# Shaping a minibinder against a BrnT family toxin

A tryptophan in a loop is the landmark of this site on a BrnT family toxin from Aphanothecaceae. Around it, a helix and several strands present mostly nonpolar side chains, with acidic residues toward the edges. The binder has 67 residues and meets this surface with two helices. All structures and binding effects described here are computed, with no measurement behind them.

Target sequence: MQIGYDPQKNQKNIVERGLPFDNVIFLNWEQALIRIDDRKDYGEVRYNAFAIGEDGKAYSVTFTIRGDVVWIISFRRARDKERRLYEQRS

Starting binder: QKEKEERRKLKRRKMLRKIAVSLVSNLYSYYYRYRNHNHGHNHGKGDEEVAREFRFALHLLRKILAQ

Predicted structure:
Amino acid sequence: MQIGYDPQKNQKNIVERGLPFDNVIFLNWEQALIRIDDRKDYGEVRYNAFAIGEDGKAYSVTFTIRGDVVWIISFRRARDKERRLYEQRS
Amino acid sequence: QKEKEERRKLKRRKMLRKIAVSLVSNLYSYYYRYRNHNHGHNHGKGDEEVAREFRFALHLLRKILAQ
């Protein structure tokens, strides 16, 4: 099982946010909240993950499954709204 | 240097394992909700698509745990 992504989206994310998609491996996935993103019909099942990074900051990852590949769609800092939703789940 | 590469491999494995476990749990709950409660059908996801992804996530989870 592998991580994949659109190379152009990865490059834009590096330039605009300083976040290479390969660096999702450094998030705390054991404490991550993963949910199906059912707010829209995307034509595929999409997932949203909220997780804390090694820097103590909160991040949001959107991904889907394509074959044996976890396909990264977006990787960014979490917004305050998303952090509050995460905190309400204890 | 070698330790750095092994650390990356371990973190990748931990990520993929957590994702597989979470997909099994989330898809199972989502599948039952759609099948049992959505007689009007129209939140955009086909039952067969979700069921296939659930079985696929189970397969991947078994492969990961066998290693």

Each step mutates the parent, meaning the best design so far. Mutated residues always belong to the binder, and the partners they touch belong to the target.

## 1. Positions 22 and 53

The mutations are serine 22 to lysine and glutamate 53 to glutamine. Ser22 rests on the target's Ile34, and Glu53 on Val45. Predicted affinity is about the same, so the parent stays. Lys22 adds a hydrogen bond to the Ala32 backbone and Gln53 adds one to Tyr47, without evident net benefit.

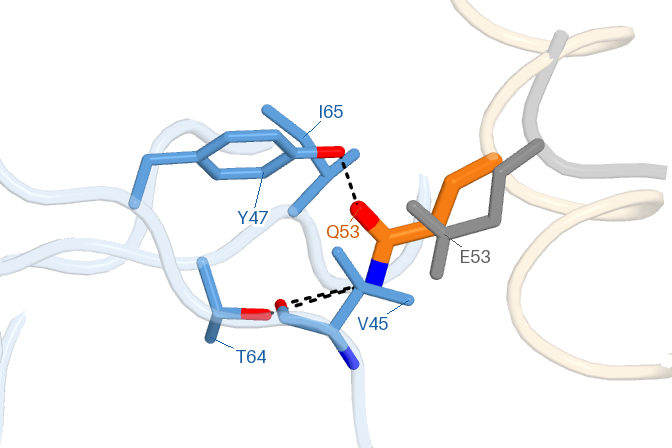
Glutamate 53 (gray) to glutamine (orange), with target Val45, Tyr47, Thr64 and Ile65 in blue. Dashes in these pictures mark polar contacts in a single prediction; only those that persist from model to model count as bonds in the text.

## 2. Positions 15 and 22

Methionine 15 to tyrosine comes with serine 22 to phenylalanine. Met15 nestles among Ile3, Val24, Ile25 and Trp29, while Ser22 touches Ile34. The variant is predicted to bind worse and is dropped. It cannot be placed reliably on the target, so crowding by either ring is only a guess.

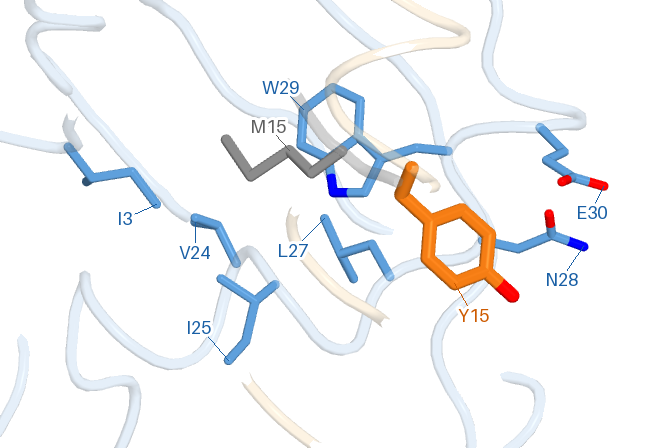
Methionine 15 to tyrosine, overlaid on the parent's pose, with target Ile3, Val24, Ile25 and Trp29.

## 3. Positions 23 and 56

This step pairs leucine 23 to alanine with phenylalanine 56 to asparagine. Leu23, on the first helix, contacts Tyr47 and Ile65; Phe56, on the second, covers Ile65, Gly67 and Asp68. Predicted affinity is higher, and both mutations are kept. Ala23 retains Tyr47, Asn56 only grazes Ile65 and Gly67, and binder Leu27 now reaches Val45. Smaller side chains may let the helices settle more comfortably.

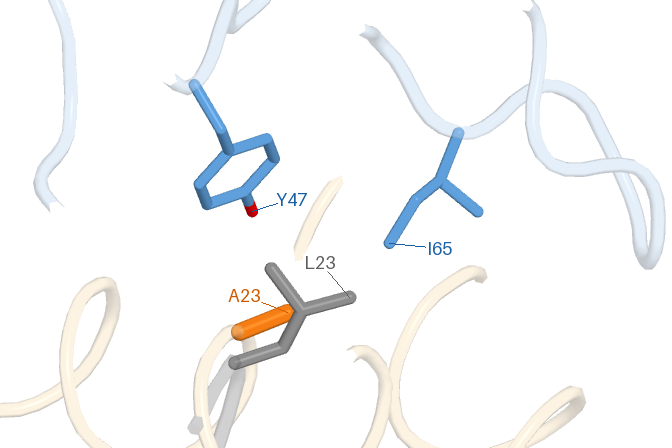
Leucine 23 to alanine beside target Tyr47 and Ile65.

## 4. Position 19

Isoleucine 19 to lysine changes a first-helix residue lying against Trp29, Phe63, Ile65 and Val70. It is predicted to be severely damaging and is discarded. No dependable bound structure emerges, plausibly because this oily patch offers nothing to compensate a buried charge.

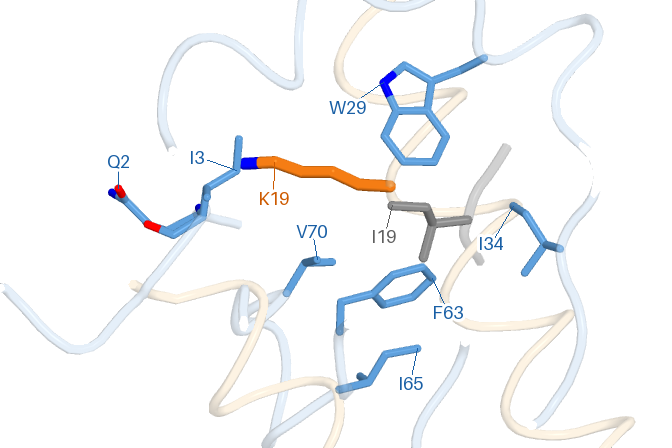
Isoleucine 19 to lysine, overlaid on the parent's pose, with target Trp29, Phe63, Ile65 and Val70.

## 5. Positions 26, 42 and 62

The mutations are asparagine 26 to leucine, asparagine 42 to proline and arginine 62 to alanine. Asn26 touches Ile36 and hydrogen-bonds to the Ile34 backbone; the others have no lasting target contact. The set is expected to enhance affinity and enters the parent.

Leu26 spreads across Ile34, Arg35, Ile36 and Tyr47. Binder Lys18 gains Ile34, while Leu27 leaves Ile36 and Leu60 leaves Ile65. Broader nonpolar packing on the strands is the likely reason, though Pro42 and Ala62, still off the interface, could affect the fold.

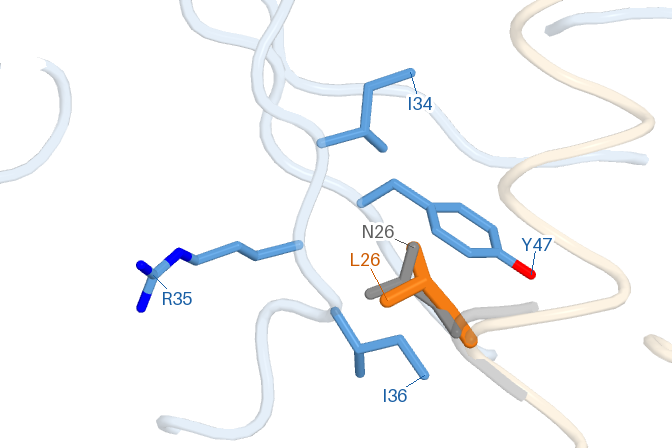
Asparagine 26 to leucine against target Ile34, Arg35, Ile36 and Tyr47.

## 6. Positions 18 and 27

Next come lysine 18 to valine and leucine 27 to alanine. Lys18 lies along Trp29 and Ile34, and Leu27 meets Val45. Predicted affinity is lower, so neither is kept. Val18 reaches only Trp29, Ala27 makes no steady contact, and binder Tyr30 loses Asp38. Either shortened side chain could be giving up useful packing.

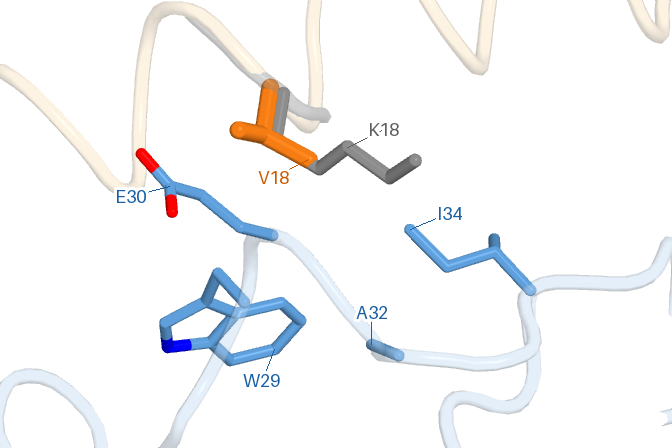
Lysine 18 to valine near target Trp29 and Ile34.

## 7. Positions 15, 22 and 49

Methionine 15 to phenylalanine joins serine 22 to tryptophan and glutamate 49 to threonine. Met15 occupies the patch by Trp29, Ser22 touches Ile34, and Glu49 sits on Gly43 near the like-charged Asp41. This variant is predicted to bind far worse and is set aside. Phe15 adds Val70, Trp22 stays on Ile34, Thr49 brushes Val45, and binder Lys18 loses Ile34. The rings may be too bulky, but no single cause is isolated.

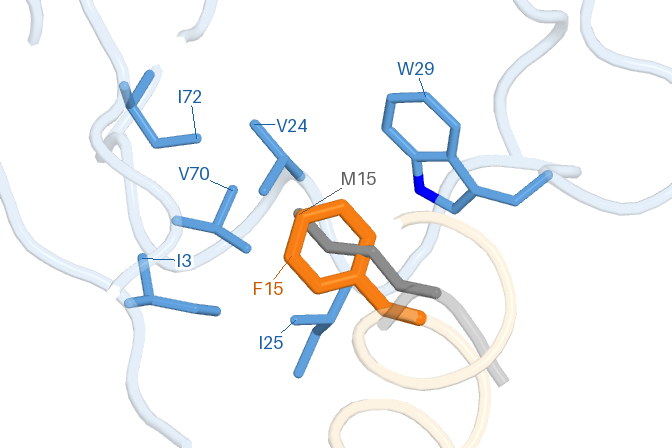
Methionine 15 to phenylalanine among target Ile3, Val24, Ile25, Trp29 and Val70.

## 8. Positions 11, 23 and 27

Here the mutations are lysine 11 to phenylalanine, alanine 23 to tyrosine and leucine 27 to methionine. Lys11 lies over Ile25 and Phe26 and forms a salt bridge with Glu54; Ala23 touches Tyr47, and Leu27 touches Val45. The combination is expected to reduce affinity sharply, and the parent stands. Phe11 loses the salt bridge, Tyr23 adds Ile65, and Met27 shifts to Ile36 and Tyr47. Returning bulk to position 23 may spoil the fit against the strands.

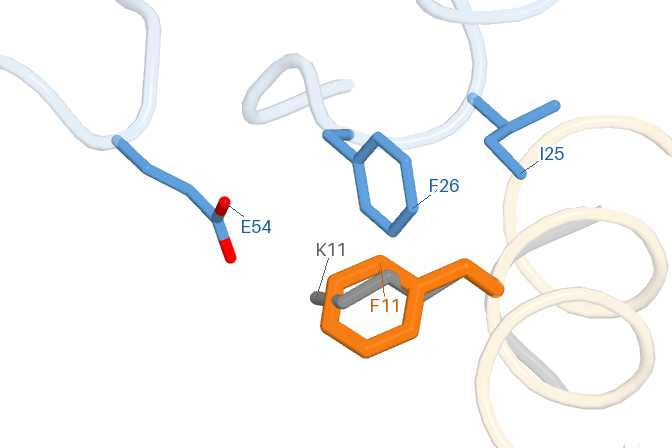
Lysine 11 to phenylalanine with target Ile25, Phe26 and Glu54.

## 9. Positions 12, 27 and 56

This step combines arginine 12 to tyrosine, leucine 27 to tyrosine and asparagine 56 to histidine. Arg12 contacts Ile3 and Ile25, Leu27 meets Val45, and Asn56 meets Gly67. Predicted affinity is much lower, and all are dropped. Tyr12 leaves Ile25 and hydrogen-bonds to the backbone from Met1 to Ile3, Tyr27 adds Tyr47, and His56 disengages. These contacts do not readily explain so large a loss.

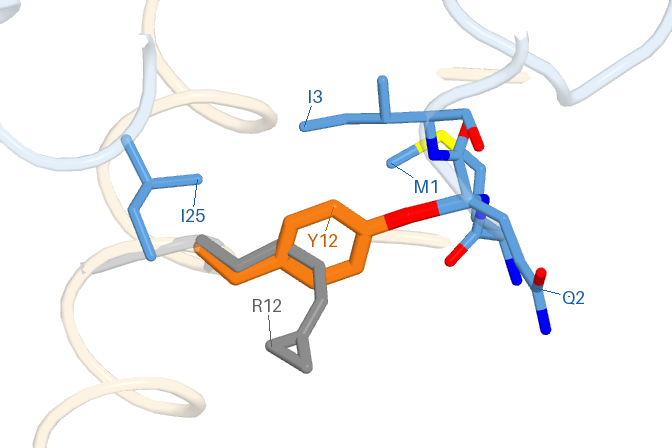
Arginine 12 to tyrosine with target Met1, Gln2, Ile3 and Ile25.

## 10. Position 11

Lysine 11 to valine alone replaces the residue that covers Ile25 and Phe26 and pairs with Glu54. The mutation is predicted to be tolerated, without a gain that would change the parent. Val11 keeps both nonpolar contacts, which suggests the salt bridge is dispensable. Binder Tyr30 also loses Asp38, so that contact probably matters little.

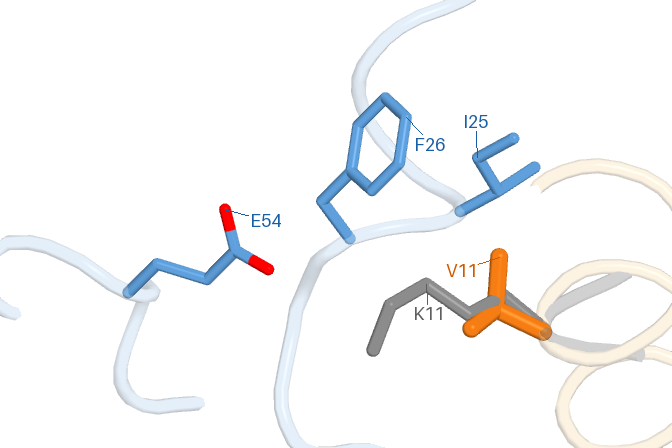
Lysine 11 to valine with target Ile25, Phe26 and Glu54.

## 11. Positions 49 and 53

On the second helix, glutamate 49 to isoleucine accompanies glutamate 53 to glutamine. Glu49 touches Gly43 close to Asp41, and Glu53 rests on Val45. The pair is predicted to be advantageous and is carried forward.

Ile49 lies against Gly43 and Glu44, while Gln53 hydrogen-bonds to Tyr47, Thr64 and the Ile65 backbone. Removing negative charge beside an acidic loop probably helps. Since Gln53 brings no gain alongside Lys22 in step 1, the benefit may depend on Ile49 or on the altered parent.

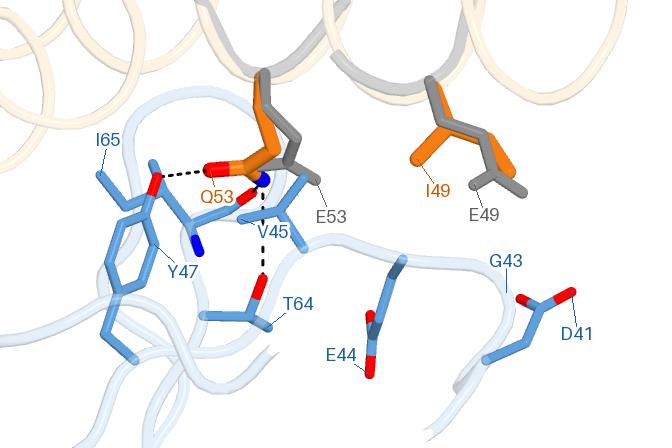
Glutamate 49 to isoleucine and glutamate 53 to glutamine, with target Asp41, Glu44, Tyr47, Thr64 and Ile65.

## 12. Position 19

Isoleucine 19 to leucine moves a branch in the side chain facing Trp29, Phe63 and Val70. The variant is predicted to bind better and becomes the parent. Leu19 has the same partners, so the gain may reflect shape or leucine's greater preference for helices. Elsewhere, binder Arg12 gains Gln2 and Lys63 gains Met1, while Arg12 and Met15 release Ile3.

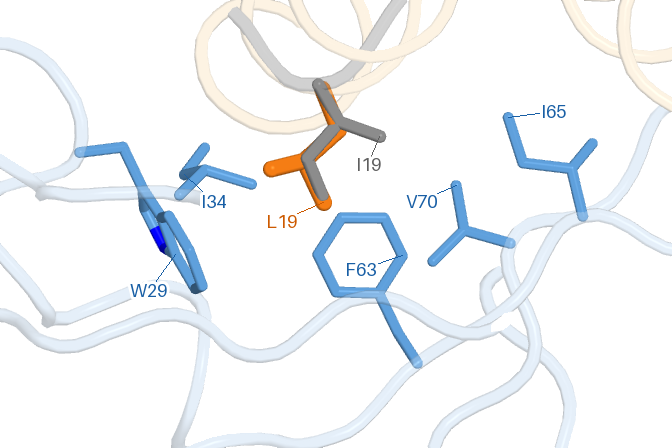
Isoleucine 19 to leucine among target Trp29, Phe63 and Val70.

## 13. Positions 8 and 18

The mutations are arginine 8 to methionine and lysine 18 to arginine. Arg8 touches Ile25, and Lys18 touches Trp29. Predicted affinity hardly moves, and the parent remains. Met8 adds Phe26, and Arg18 hydrogen-bonds to the backbone of Trp29 and Ala32. These additions may be too exposed to water to contribute much.

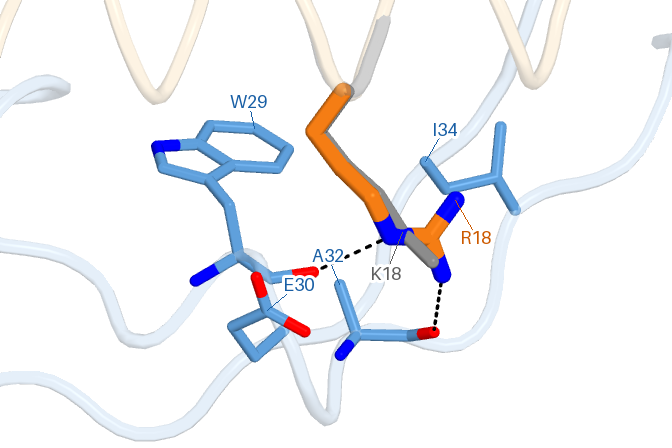
Lysine 18 to arginine near target Trp29 and Ala32.

## 14. Positions 15 and 16

Methionine 15 to serine is paired with leucine 16 to isoleucine. Met15 contacts Val24, Ile25 and Trp29, while Leu16 contacts Met1 and Val70. Together they are expected to reduce affinity greatly, and neither is retained. The bound arrangement is uncertain. Serine probably leaves the nonpolar patch unfilled, although Ile16 may share the blame.

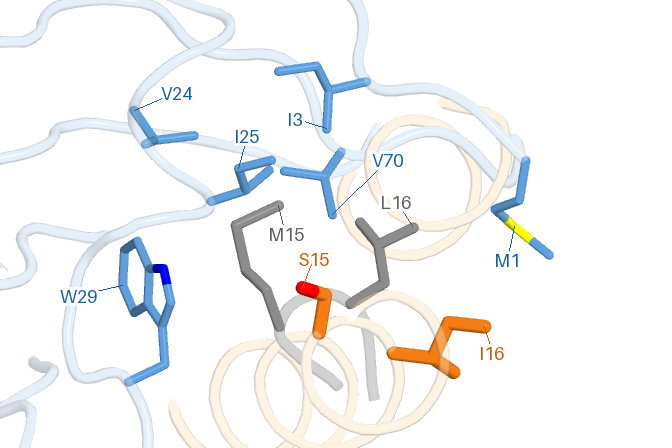
Methionine 15 to serine and leucine 16 to isoleucine, overlaid on the parent's pose, with target Met1, Val24, Ile25, Trp29 and Val70.

## 15. Positions 11, 18 and 53

This step makes lysine 11 to alanine, lysine 18 to valine and glutamine 53 to alanine. Lys11 pairs with Glu54, Lys18 leans on Trp29, and Gln53 bonds to Tyr47, Thor64 and Ile65. The trio is predicted to be tolerated, leaving the parent in place.

The salt bridge and those hydrogen bonds vanish, yet Ala11 still touches Ile25 and Phe26, Val18 keeps Trp29, and Ala53 keeps Val45. The polar contacts seem optional, though new contacts from binder Arg7 to Phe26 and Arg52 to Gly43 may compensate.

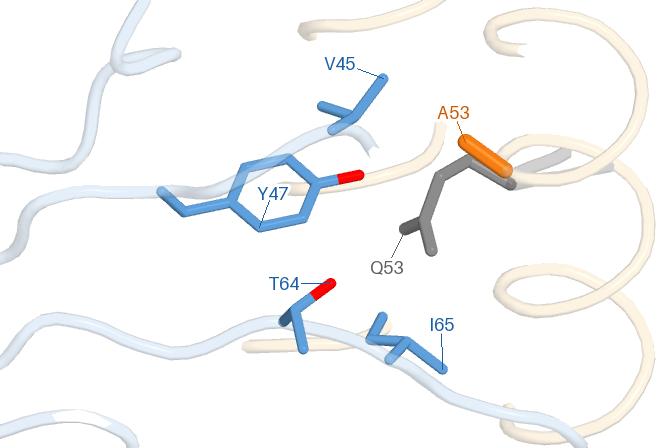
Glutamine 53 to alanine with target Val45, Tyr47, Thr64 and Ile65.

## 16. Positions 15 and 63

Methionine 15 to tyrosine now comes with lysine 63 to phenylalanine. Met15 sits against Val24, Ile25 and Trp29; Lys63 touches Met1 and forms a salt bridge with Asp68. Predicted affinity is far lower, and the variant is discarded. There is no trustworthy pose to inspect. Tyr15, shared with step 2, is the natural suspect, but losing Lys63 could also matter.

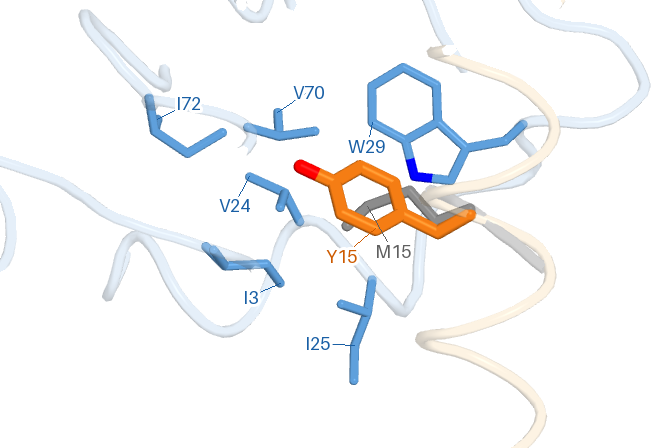
Methionine 15 to tyrosine among target Val24, Ile25, Trp29 and Val70.

## 17. Positions 19 and 26

The mutations are leucine 19 to isoleucine and leucine 26 to isoleucine. Leu19 faces Trp29, Phe63 and Val70, and Leu26 spans Ile34, Arg35, Ile36 and Tyr47. This design is predicted to bind worse, so both leucines stay. Ile19 adds Ile65, but Ile26 loses Arg35 and Tyr47. Reversing step 12 probably costs something, and narrower packing at position 26 may add to it.

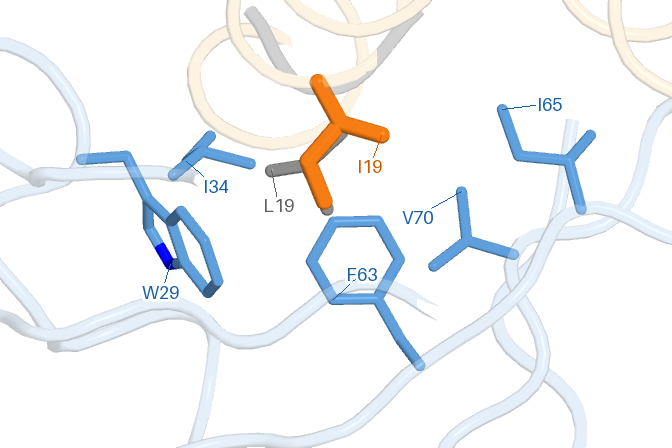
Leucine 19 to isoleucine with target Trp29, Phe63, Ile65 and Val70.

## 18. Positions 27 and 49

Leucine 27 to threonine accompanies isoleucine 49 to leucine. Leu27 touches Val45, and Ile49 touches Gly43 and Glu44. Predicted affinity is essentially unchanged, and neither is adopted. Thr27 trades its packing for a hydrogen bond to Tyr47, while Leu49 keeps only Gly43. Both positions appear to allow some variety.

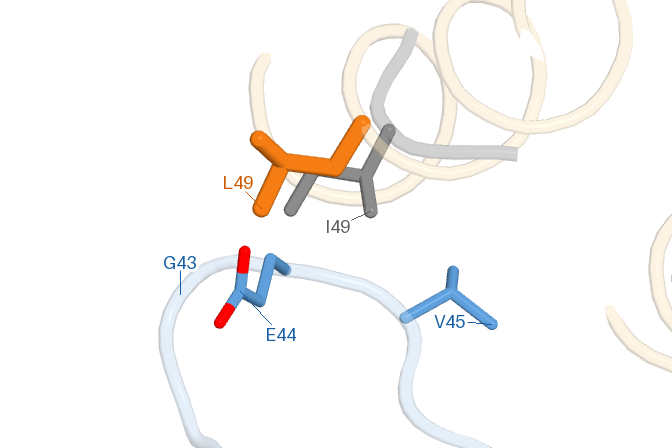
Isoleucine 49 to leucine beside target Gly43, Glu44 and Val45.

## 19. Positions 26 and 53

Leucine 26 to methionine joins glutamine 53 to asparagine. Leu26 covers Ile34 through Ile36 and Tyr47, and Gln53 bonds to Tyr47, Thor64 and Ile65. The pair is predicted to be very damaging and is dropped. Met26 keeps the same partners, while Asn53 bonds to the Val45 backbone instead. Because alanine at 53 is tolerated in step 15, lost hydrogen bonds alone seem insufficient; methionine's flexibility or an awkward asparagine fit may be involved.

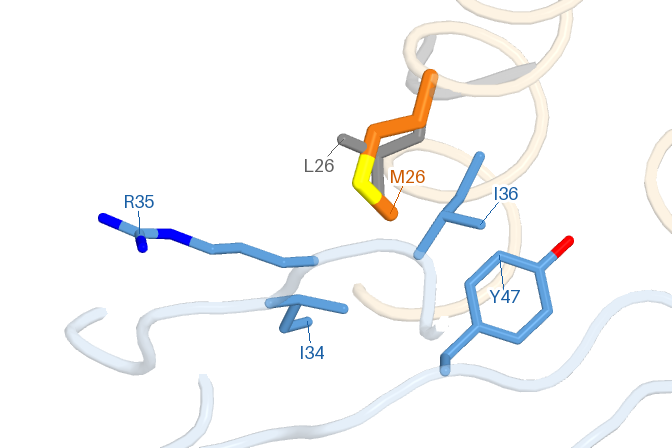
Leucine 26 to methionine against target Ile34, Arg35, Ile36 and Tyr47.

## What this target wants

The best design comes from step 12 and is predicted to bind far better than the start. It carries Leu19, Ala23, Leu26, Pro42, Ile49, Gln53, Asn56 and Ala62.

Final binder: QKEKEERRKLKRRKMLRKLAVSAVSLLYSYYYRYRNHNHGHPHGKGDEIVARQFRNALHLLAKILAQ

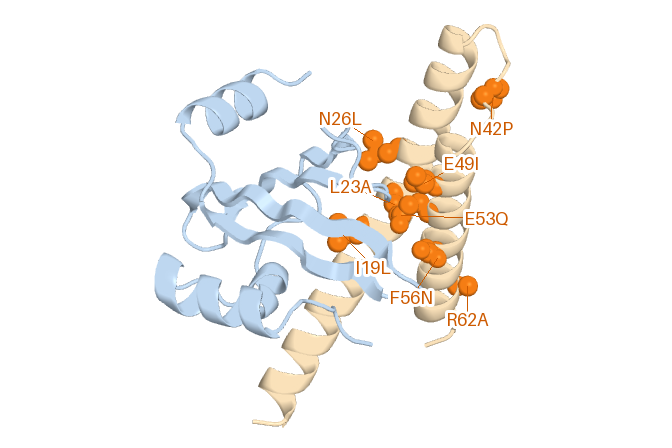
The final complex, with the target pale blue, the binder pale orange and side chains that differ from the start as orange spheres.

The predictions favor an aliphatic stripe along the binder's first helix: Met15 against target Val24, Ile25 and Trp29, Leu19 against Trp29, Phe63 and Val70, and Leu26 across Ile34 through Ile36. Of these, only position 19 is tested alone. They also favor small Ala23 together with Asn56, and uncharged residues at 49 and 53 near the target's acidic loop. Binder positions 8, 11 and 18 look permissive, and extra hydrogen bonds are no assurance of higher predicted affinity.

The clearest thing to avoid is lysine at binder position 19. On the less direct evidence of combined mutations, the predictions also disfavor aromatic rings or serine at 15, large rings at 22, 23 and 27, and replacing Leu26 even with a similar nonpolar residue.